Client: The target is a PhoU domain-containing protein from Dictyobacter: MAGSQVAVLRQQIESICFSMNRGLSGLASGTARHTFIVHKHMELQSAQEQLAHVIGDEKSIVTMCEIYERSVVDG

The starting antibody Fv is: VH: QVQLQESGPGLVKPSETLSLTCAVSGYSILEPVSWGWIRQPPGKGLEWIGSIYLAIFTKYNPSLKSRVTISVDTSKNQFSLKLSSVTAADTAVYYCAGSRTLFRGYDNWGQGTLVTVSS VL: QSVLTQPPSVSAAPGQKVTISCSGSSSIMGKNYVSWYQQLPGTAPKKLIYDDSKRPSGIPDRFSGSKSGTSATLGITGLQTGDEADYYCGTWEDVFNPVFGGGTKLEIK

The predicted pose of the binder on its target:
């Protein structure tokens, strides 16, 4: 049960980060890009908070940051 | 080019709150993995104050954490430091810095701003 | 304090080589990668080395890094007067707690 819940939440975080990367690649700089990033960060925070309830705060943040780094910063 | 610039009062009275802002230009403050504050007392080494990760999670140096707040203002593309109840020991050059990675150190640094705590 | 230990100063002549050490506990140095920073007088630190031995773009190959056990080493060859600076090692005490060494002043004599 908990392992399956973790896998779902990881997949949600991955999906959000994938969407951010595509939006950053497809949007020119400016207000639309900034608004998109802000909204995606709200989604990311919500998913991270749910993950934190299962695996704890620090592990959830490490998980989120590693997925983000791989998907958005390095991608 | 990514640029960071610290701003805030250079002189703070003991017991008051030190307040600094780091203005980020060149890209969105939400894009790097982390932003941090590091200070350096005159003639001494670097001391990490705290960091914020993806504008979500903050972590502070345990020796300072009761007095420190770091926050992000996404609309202004800035992040800030507040350090309460300062003493002369808090006199230092304060740097803001950013990292694109979780474990490879800080990539971009501001020029630093001297804050003196004095009566 | 879980502190990274560096010598307070080193000196060498122009054109020579110097090494700067950084040591700490196995719980820190045995688990985590080390970065190195150069701080020229009156300036902010600049990253020289990450992941123990890798150089960021734009850092000349006369700067090198290595780690063995609980000790990391910054090597600088072909010393120039512009290399006179303070050098810091950095790593993590915890996942989110960066720590710095005390710094090493390099003097070019």
């Amino acid at each position: 049960m908990a392992g399956s819940q973790v896998a779902v939440l990881r997949q949600q975080i991955e999906s959000i980060c994938f969407s951010m990367n595509r939006g950053l690649s497809g949007l020119a700089s400016g207000t639309a890009r900034h608004t998109f990033i802000v909204h995606k960060h709200m989604e990311l925070q919500s998913a991270q908070e749910q993950l934190a309830h299962v695996i704890g705060d620090e592990k959830s943040i490490v998980t989120m940051c590693e997925i983000y780094e791989r998907s958005v910063v390095d991608g | 080019q990514v640029q960071l610039q610290e701003s805030g009062p250079g002189l703070v009275k003991p017991s008051e709150t030190l307040s600094l802002t780091c203005a980020v230009s060149g890209y969105s403050i939400l894009e790097p993995v982390s932003w941090g504050w590091i200070r350096q007392p005159p003639g001494k080494g670097l001391e990490w104050i705290g960091s914020i990760y993806l504008a979500i999670f903050t972590k502070y140096n345990p020796s300072l954490k009761s007095r420190v707040t770091i926050s992000v203002d996404t609309s202004k593309n800035q992040f800030s430091l507040k350090l309460s109840s300062v003493t002369a020991a808090d006199t230092a050059v304060y740097y803001c810095a950013g990292s694109r990675t979780l474990f490879r150190g800080y990539d971009n640094w501001g020029q630093g701003t001297l804050v003196t705590v004095s009566s | 304090q879980s502190v990274l230990t560096q010598p307070p100063s080193v000196s060498a002549a122009p054109g020579q080589k110097v090494t700067i050490s950084c040591s700490g506990s196995s719980s820190i140095m045995g688990k985590n990668y080390v970065s190195w920073y150069q701080q020229l007088p009156g300036t902010a630190p600049k990253k020289l080395i990450y992941d123990d031995s890798k150089r960021p773009s734009g850092i000349p190959d006369r700067f090198s890094g290595s780690k063995s056990g609980t000790s990391a080493t910054l090597g600088i060859t072909g010393l120039q007067t512009g290399d006179e600076a303070d050098y810091y090692c950095g790593t993590w005490e915890d996942v989110f707690n960066p720590v710095f060494g005390g710094g090493t002043k390099l003097e070019i004599k």

Consultant: Every structure and every gain, loss or tie discussed here is computed, not measured.

Client: What verdict would you give L to Y at position H:54?

Consultant: Strongly unfavourable; predicted binding drops sharply. Numbering runs sequentially along each chain, with H: for heavy, L: for light and no prefix for the target. H:L54, in CDR-H2, rests against M64, C65 and Y68. Tyrosine yields no reliable complex, perhaps because its size or hydroxyl suits this greasy patch poorly. The start remains the baseline.

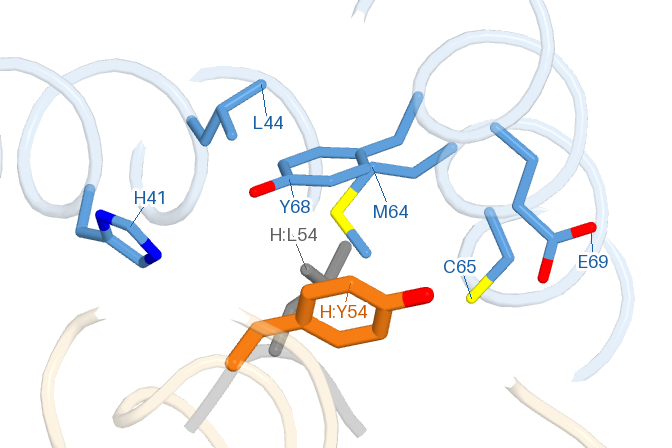
L to Y at position H:54 near M64, C65 and Y68, with the old side chain gray, the new one orange and target residues blue. The close-ups each come from a single predicted structure, whose polar contacts are dashed; the description keeps to bonds found in a majority of the models.

Client: Summarise the consequence of L to F at position H:54 with F to M at position L:96.

Consultant: Enhanced predicted binding, so this candidate becomes the baseline. H:F54 keeps leucine's contacts, reaches L44 and forms a backbone hydrogen bond with H41. In CDR-L3, L:M96 retains I61 and V62 but gives up E58. CDR-H1 trades backbone hydrogen bonds for contacts with M20, L24 and I37. The ring may fill the patch better, though this pair cannot assign credit.

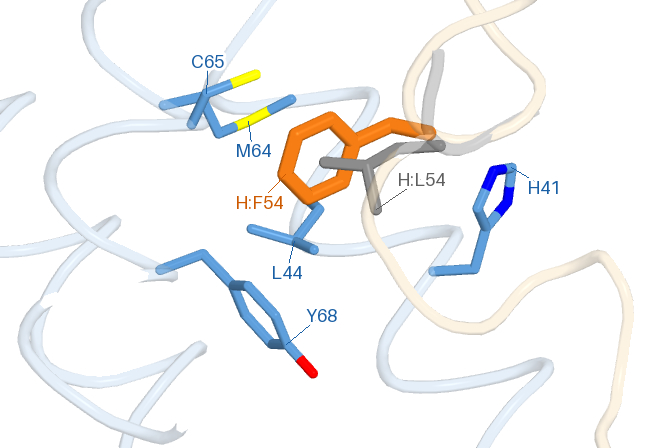
L to F at position H:54, with H41, L44, M64, C65 and Y68.

Client: Does L to H at position H:30 with F to L at position H:57 make the association less stable?

Consultant: Yes, much less stable in the prediction. H:L30, in CDR-H1, spans I37, V38 and H41; histidine hydrogen-bonds to H41 but abandons the other two. H:F57, in CDR-H2, covers D57, E58 and I61, whereas leucine reaches only I61. Either loss of coverage could be responsible.

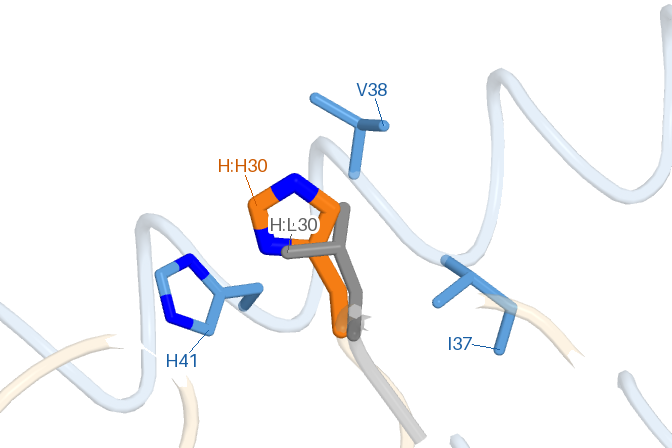
L to H at position H:30, with I37, V38 and H41.

Client: Tell me whether M to R at position L:96 affects binding.

Consultant: It seems to: predicted binding weakens greatly. Arginine leaves I61 and V62 and only grazes E66, while the binder shifts and loses some CDR-H1 contacts. A charged group is probably a poor partner for those hydrophobic residues, despite the glutamates nearby.

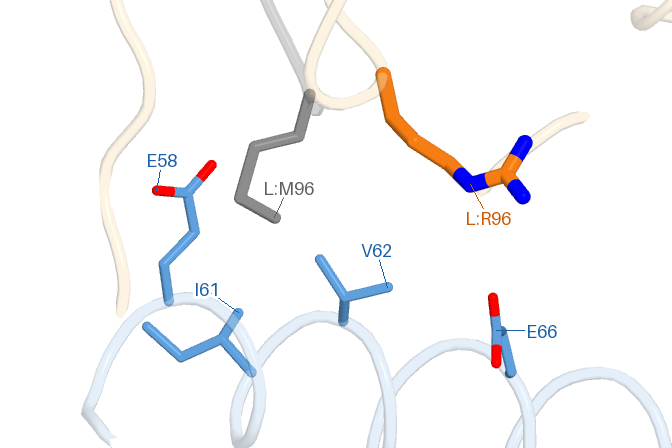
M to R at position L:96, with E58, I61, V62 and E66.

Client: How would you judge E to D at position H:31 with F to L at position H:57?

Consultant: Very unfavourable; predicted binding falls steeply, and no dependable pose emerges. H:E31 forms a salt bridge with R33 and lies against L24 and I37. Aspartate keeps the charge but may fall short of R33. The H:57 ring is also gone, so the blame cannot be divided.

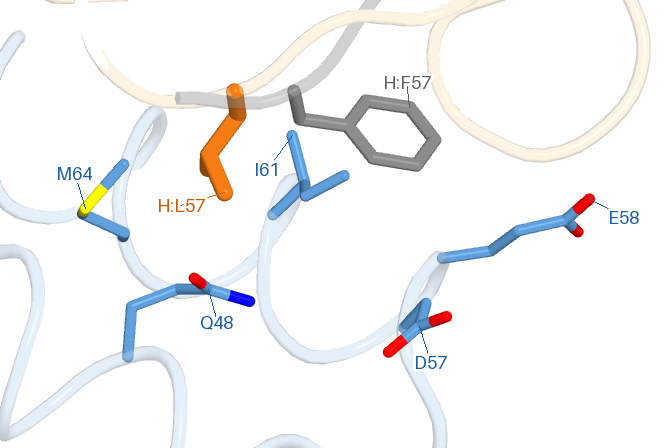
F to L at position H:57, with D57, E58 and I61.

Client: Sum up L to A at position H:30 with F to Y at position H:54.

Consultant: Greatly reduced predicted binding, with no trustworthy placement. Alanine is probably too small to cover I37, V38 and H41. However, tyrosine at H:54 has already proved disruptive, so this says little about alanine itself.

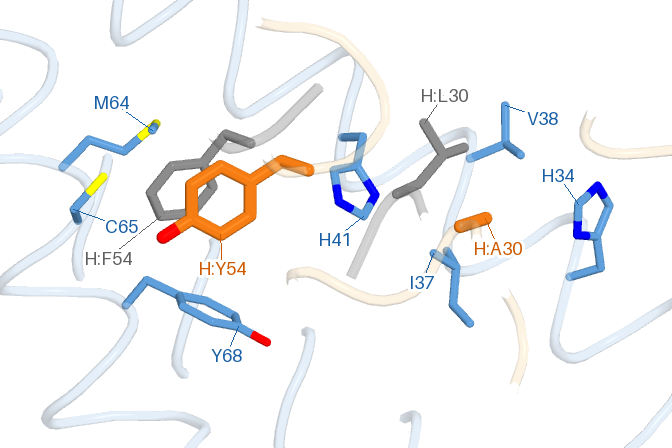
L to A at position H:30 and F to Y at position H:54, with I37, V38, H41, M64, C65 and Y68.

Client: Is the association less stable with V to M at position H:33 and A to G at position H:55?

Consultant: Yes, predicted stability declines. H:V33 touches Y68, while methionine meets C65 and E69 instead. Glycine loses the contact H:A55 makes with H41 and may loosen CDR-H2. New salt bridges from H:R104 to E69 and D74 evidently do not compensate.

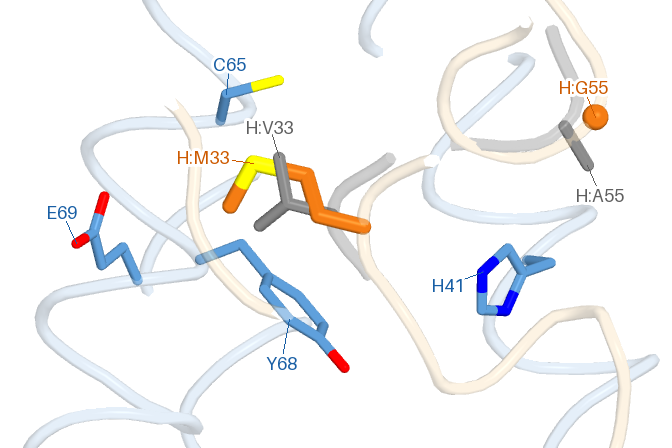
V to M at position H:33 and A to G at position H:55, with H41, C65, Y68 and E69.

Client: Tell me whether F to L at position H:54 matters.

Consultant: It seems to: predicted binding weakens. Leucine keeps M64, C65 and Y68 but loses L44 and the H41 hydrogen bond, and CDR-H1 returns toward its starting contacts. This reversal isolates phenylalanine's benefit, which plausibly comes from filling the site more fully.

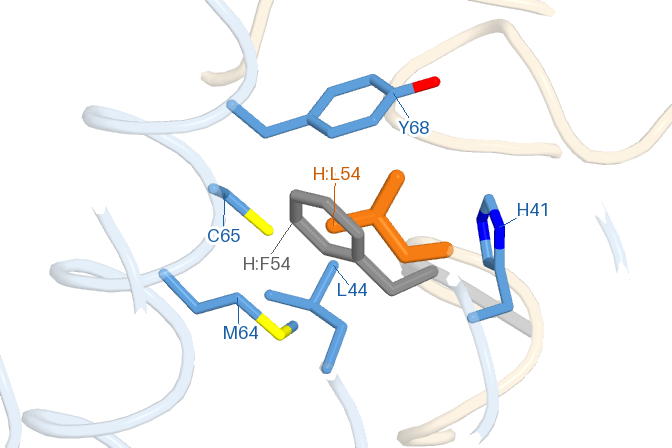
F to L at position H:54, with H41, L44, M64, C65 and Y68.

Client: What is your verdict on F to Y at position H:54 alone?

Consultant: Strongly unfavourable; predicted binding plunges, and the complex cannot be placed reliably. Only a hydroxyl distinguishes the two side chains. I infer that the site around L44, M64, C65 and Y68 accepts a ring but lacks room or a partner for that polar tip.

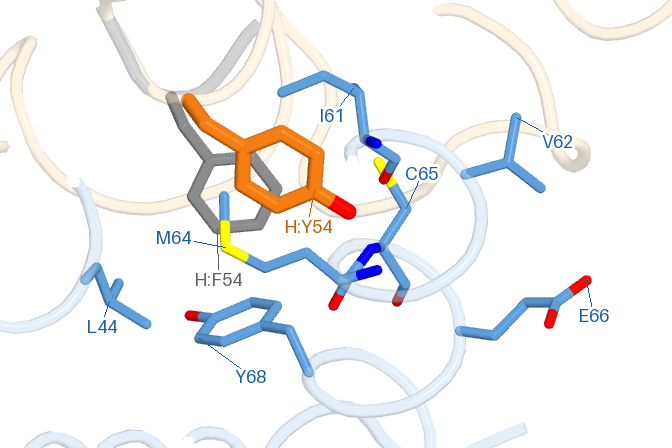
F to Y at position H:54, laid onto the earlier design's pose, with L44, M64, C65 and Y68.

Client: Summarise the effect of K to H at position H:59 with R to S at position H:104.

Consultant: Much reduced predicted binding, without a credible pose. H:K59 forms a salt bridge with E58, which the shorter, mostly neutral histidine is unlikely to preserve. H:R104, in CDR-H3, has no persistent contact in the baseline, but removing its charge near an acidic surface could also matter.

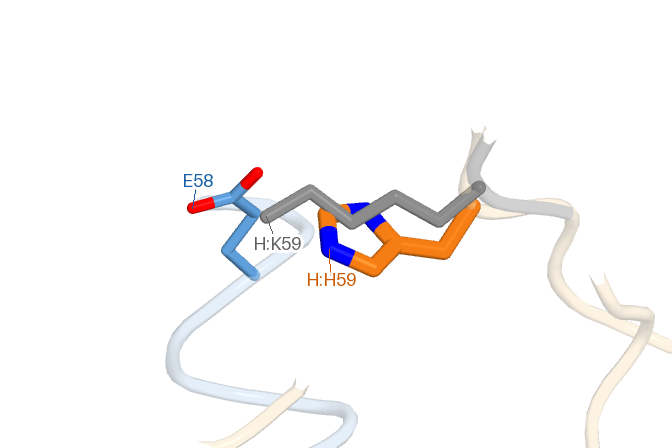
K to H at position H:59, with E58.

Client: Does L to D at position H:30 with R to S at position H:100 destabilise the association?

Consultant: Yes, severely in the prediction; no convincing complex forms. Aspartate would put a charge where leucine meets I37, V38 and H41. H:R100 only brushes Y68, so I suspect H:30 more, although the substitutions are not separated.

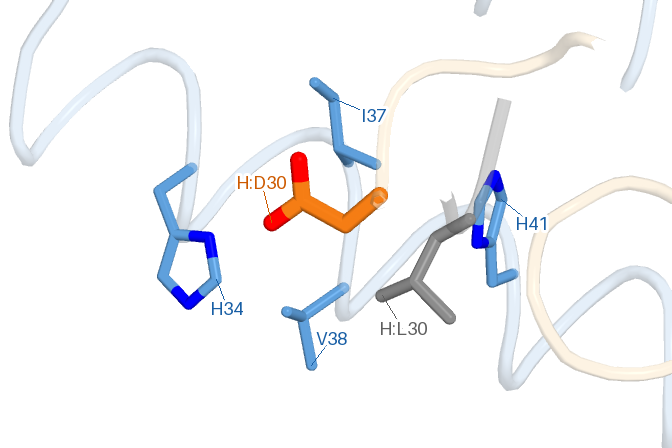
L to D at position H:30, with I37, V38 and H41.

Client: Tell me whether E to W at position H:31 with A to S at position H:55 changes binding.

Consultant: It appears to: predicted binding weakens. Tryptophan lies against M20 and L24 and makes a backbone hydrogen bond with Y68, but gives up I37 and the R33 salt bridge. Serine hardly reaches H41, and H:P32 loses M20 and Y68. The added bulk apparently cannot offset these losses.

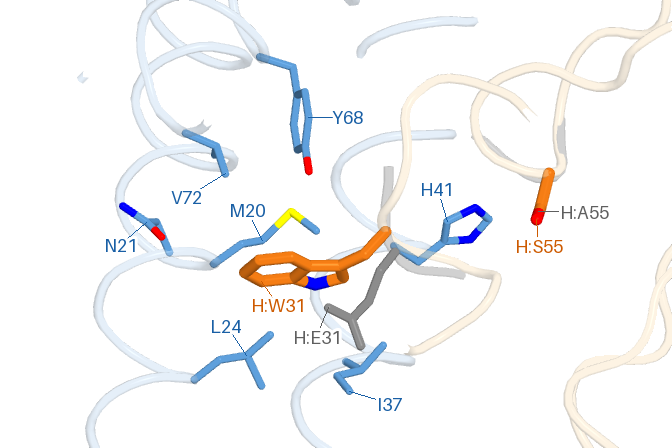
E to W at position H:31 and A to S at position H:55, with M20, L24, I37, H41 and Y68.

Client: What verdict would you give F to Y at position H:57?

Consultant: Favourable; predicted binding goes up, making this the baseline. Tyrosine covers D57, E58 and I61 just as phenylalanine does, and this acidic neighbourhood plausibly welcomes a hydroxyl. Elsewhere, H:R100 gains V73 and H:R104 pairs with D74, while L:M96 loses I61, so the benefit may be partly indirect.

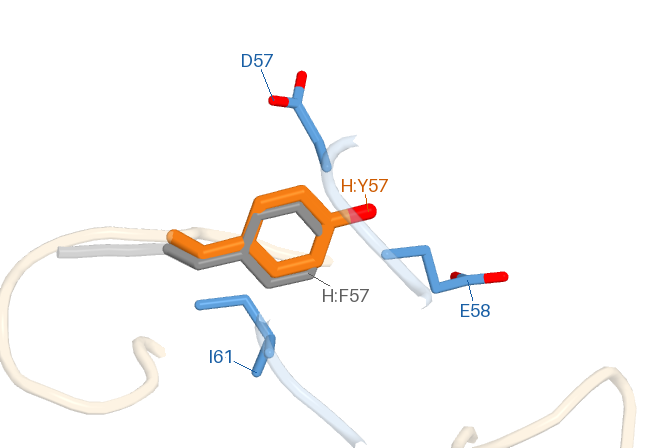
F to Y at position H:57, with D57, E58 and I61.

Client: Sum up T to A at position H:58 with M to I at position L:96.

Consultant: Enhanced predicted binding, and both substitutions enter the baseline. Neither residue at H:58 keeps a target contact, and isoleucine touches E58 as methionine now does. H:I56 gains I61 and H:K59 settles against E58, while H:F54 loses L44 and L:V95 loses E58. These contacts do not clearly explain the gain.

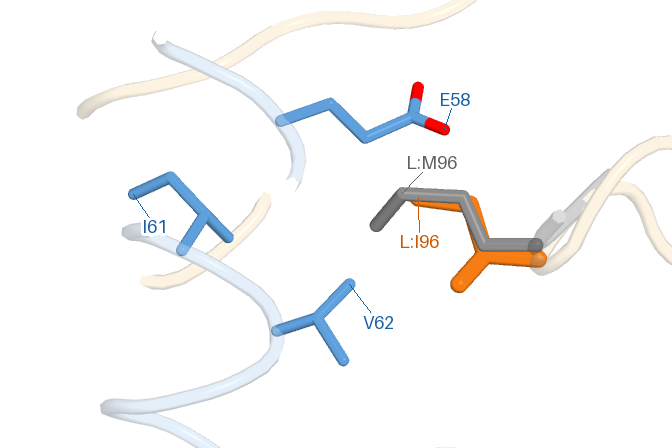
M to I at position L:96, with E58, I61 and V62.

Client: Does E to T at position H:31 with D to S at position L:94 make the association less stable?

Consultant: Yes, far less stable in the prediction. Threonine only skims L24 and Y68, losing the R33 salt bridge, the I37 contact and a backbone hydrogen bond with Y68. Serine drops the faint contact of L:D94 with E58, and the baseline's hydrogen bond between H:Y57 and E58 disappears too. Losing H:E31 seems the likelier cause, though it is not isolated.

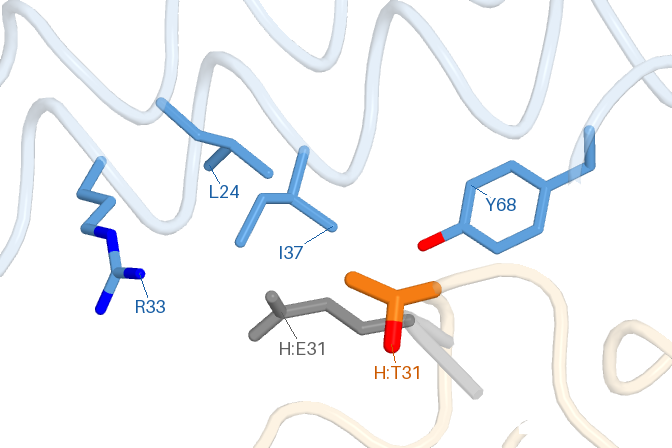
E to T at position H:31, with L24, R33, I37 and Y68.

Client: Which design comes out best?

Consultant: The one carrying L to F at position H:54, F to Y at position H:57, T to A at position H:58 and F to I at position L:96. It has a confidently modelled interface and is predicted to bind far better than the start: VH: QVQLQESGPGLVKPSETLSLTCAVSGYSILEPVSWGWIRQPPGKGLEWIGSIYFAIYAKYNPSLKSRVTISVDTSKNQFSLKLSSVTAADTAVYYCAGSRTLFRGYDNWGQGTLVTVSS VL: QSVLTQPPSVSAAPGQKVTISCSGSSSIMGKNYVSWYQQLPGTAPKKLIYDDSKRPSGIPDRFSGSKSGTSATLGITGLQTGDEADYYCGTWEDVINPVFGGGTKLEIK

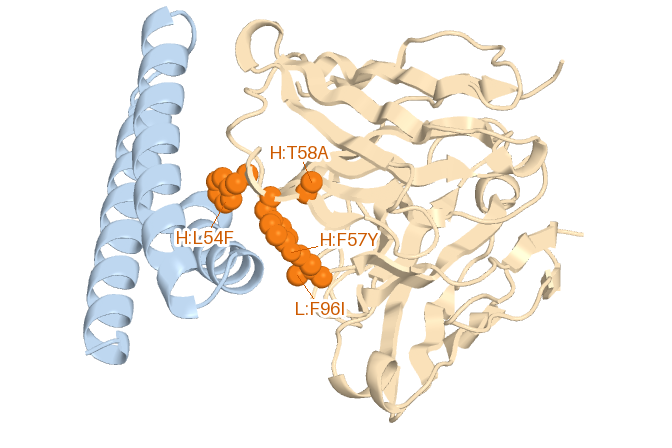
The final complex, with the target pale blue, the binder pale orange and side chains that differ from the start as orange spheres.

Client: What does this target want from a binder?

Consultant: The predictions favour an interface carried mainly by the heavy chain. The clearest preferences are phenylalanine at H:54, against M64, C65 and Y68, and tyrosine at H:57, beside D57, E58 and I61. The same hydroxyl that helps at H:57 is best avoided at H:54.

On evidence from paired substitutions, they also favour hydrophobic H:L30 against I37 and V38, long acidic H:E31 for R33, basic H:K59 for E58, and the small H:V33 and H:A55. CDR-H3 adds H:L102 against V62 and C65, and H:R104 pairing with E69 and D74. At L:96, the predictions favour an uncharged, hydrophobic side chain and disfavour arginine. Avoid shrinking the H:57 ring, putting polar groups at H:30, or giving up the salt bridges to R33 and E58.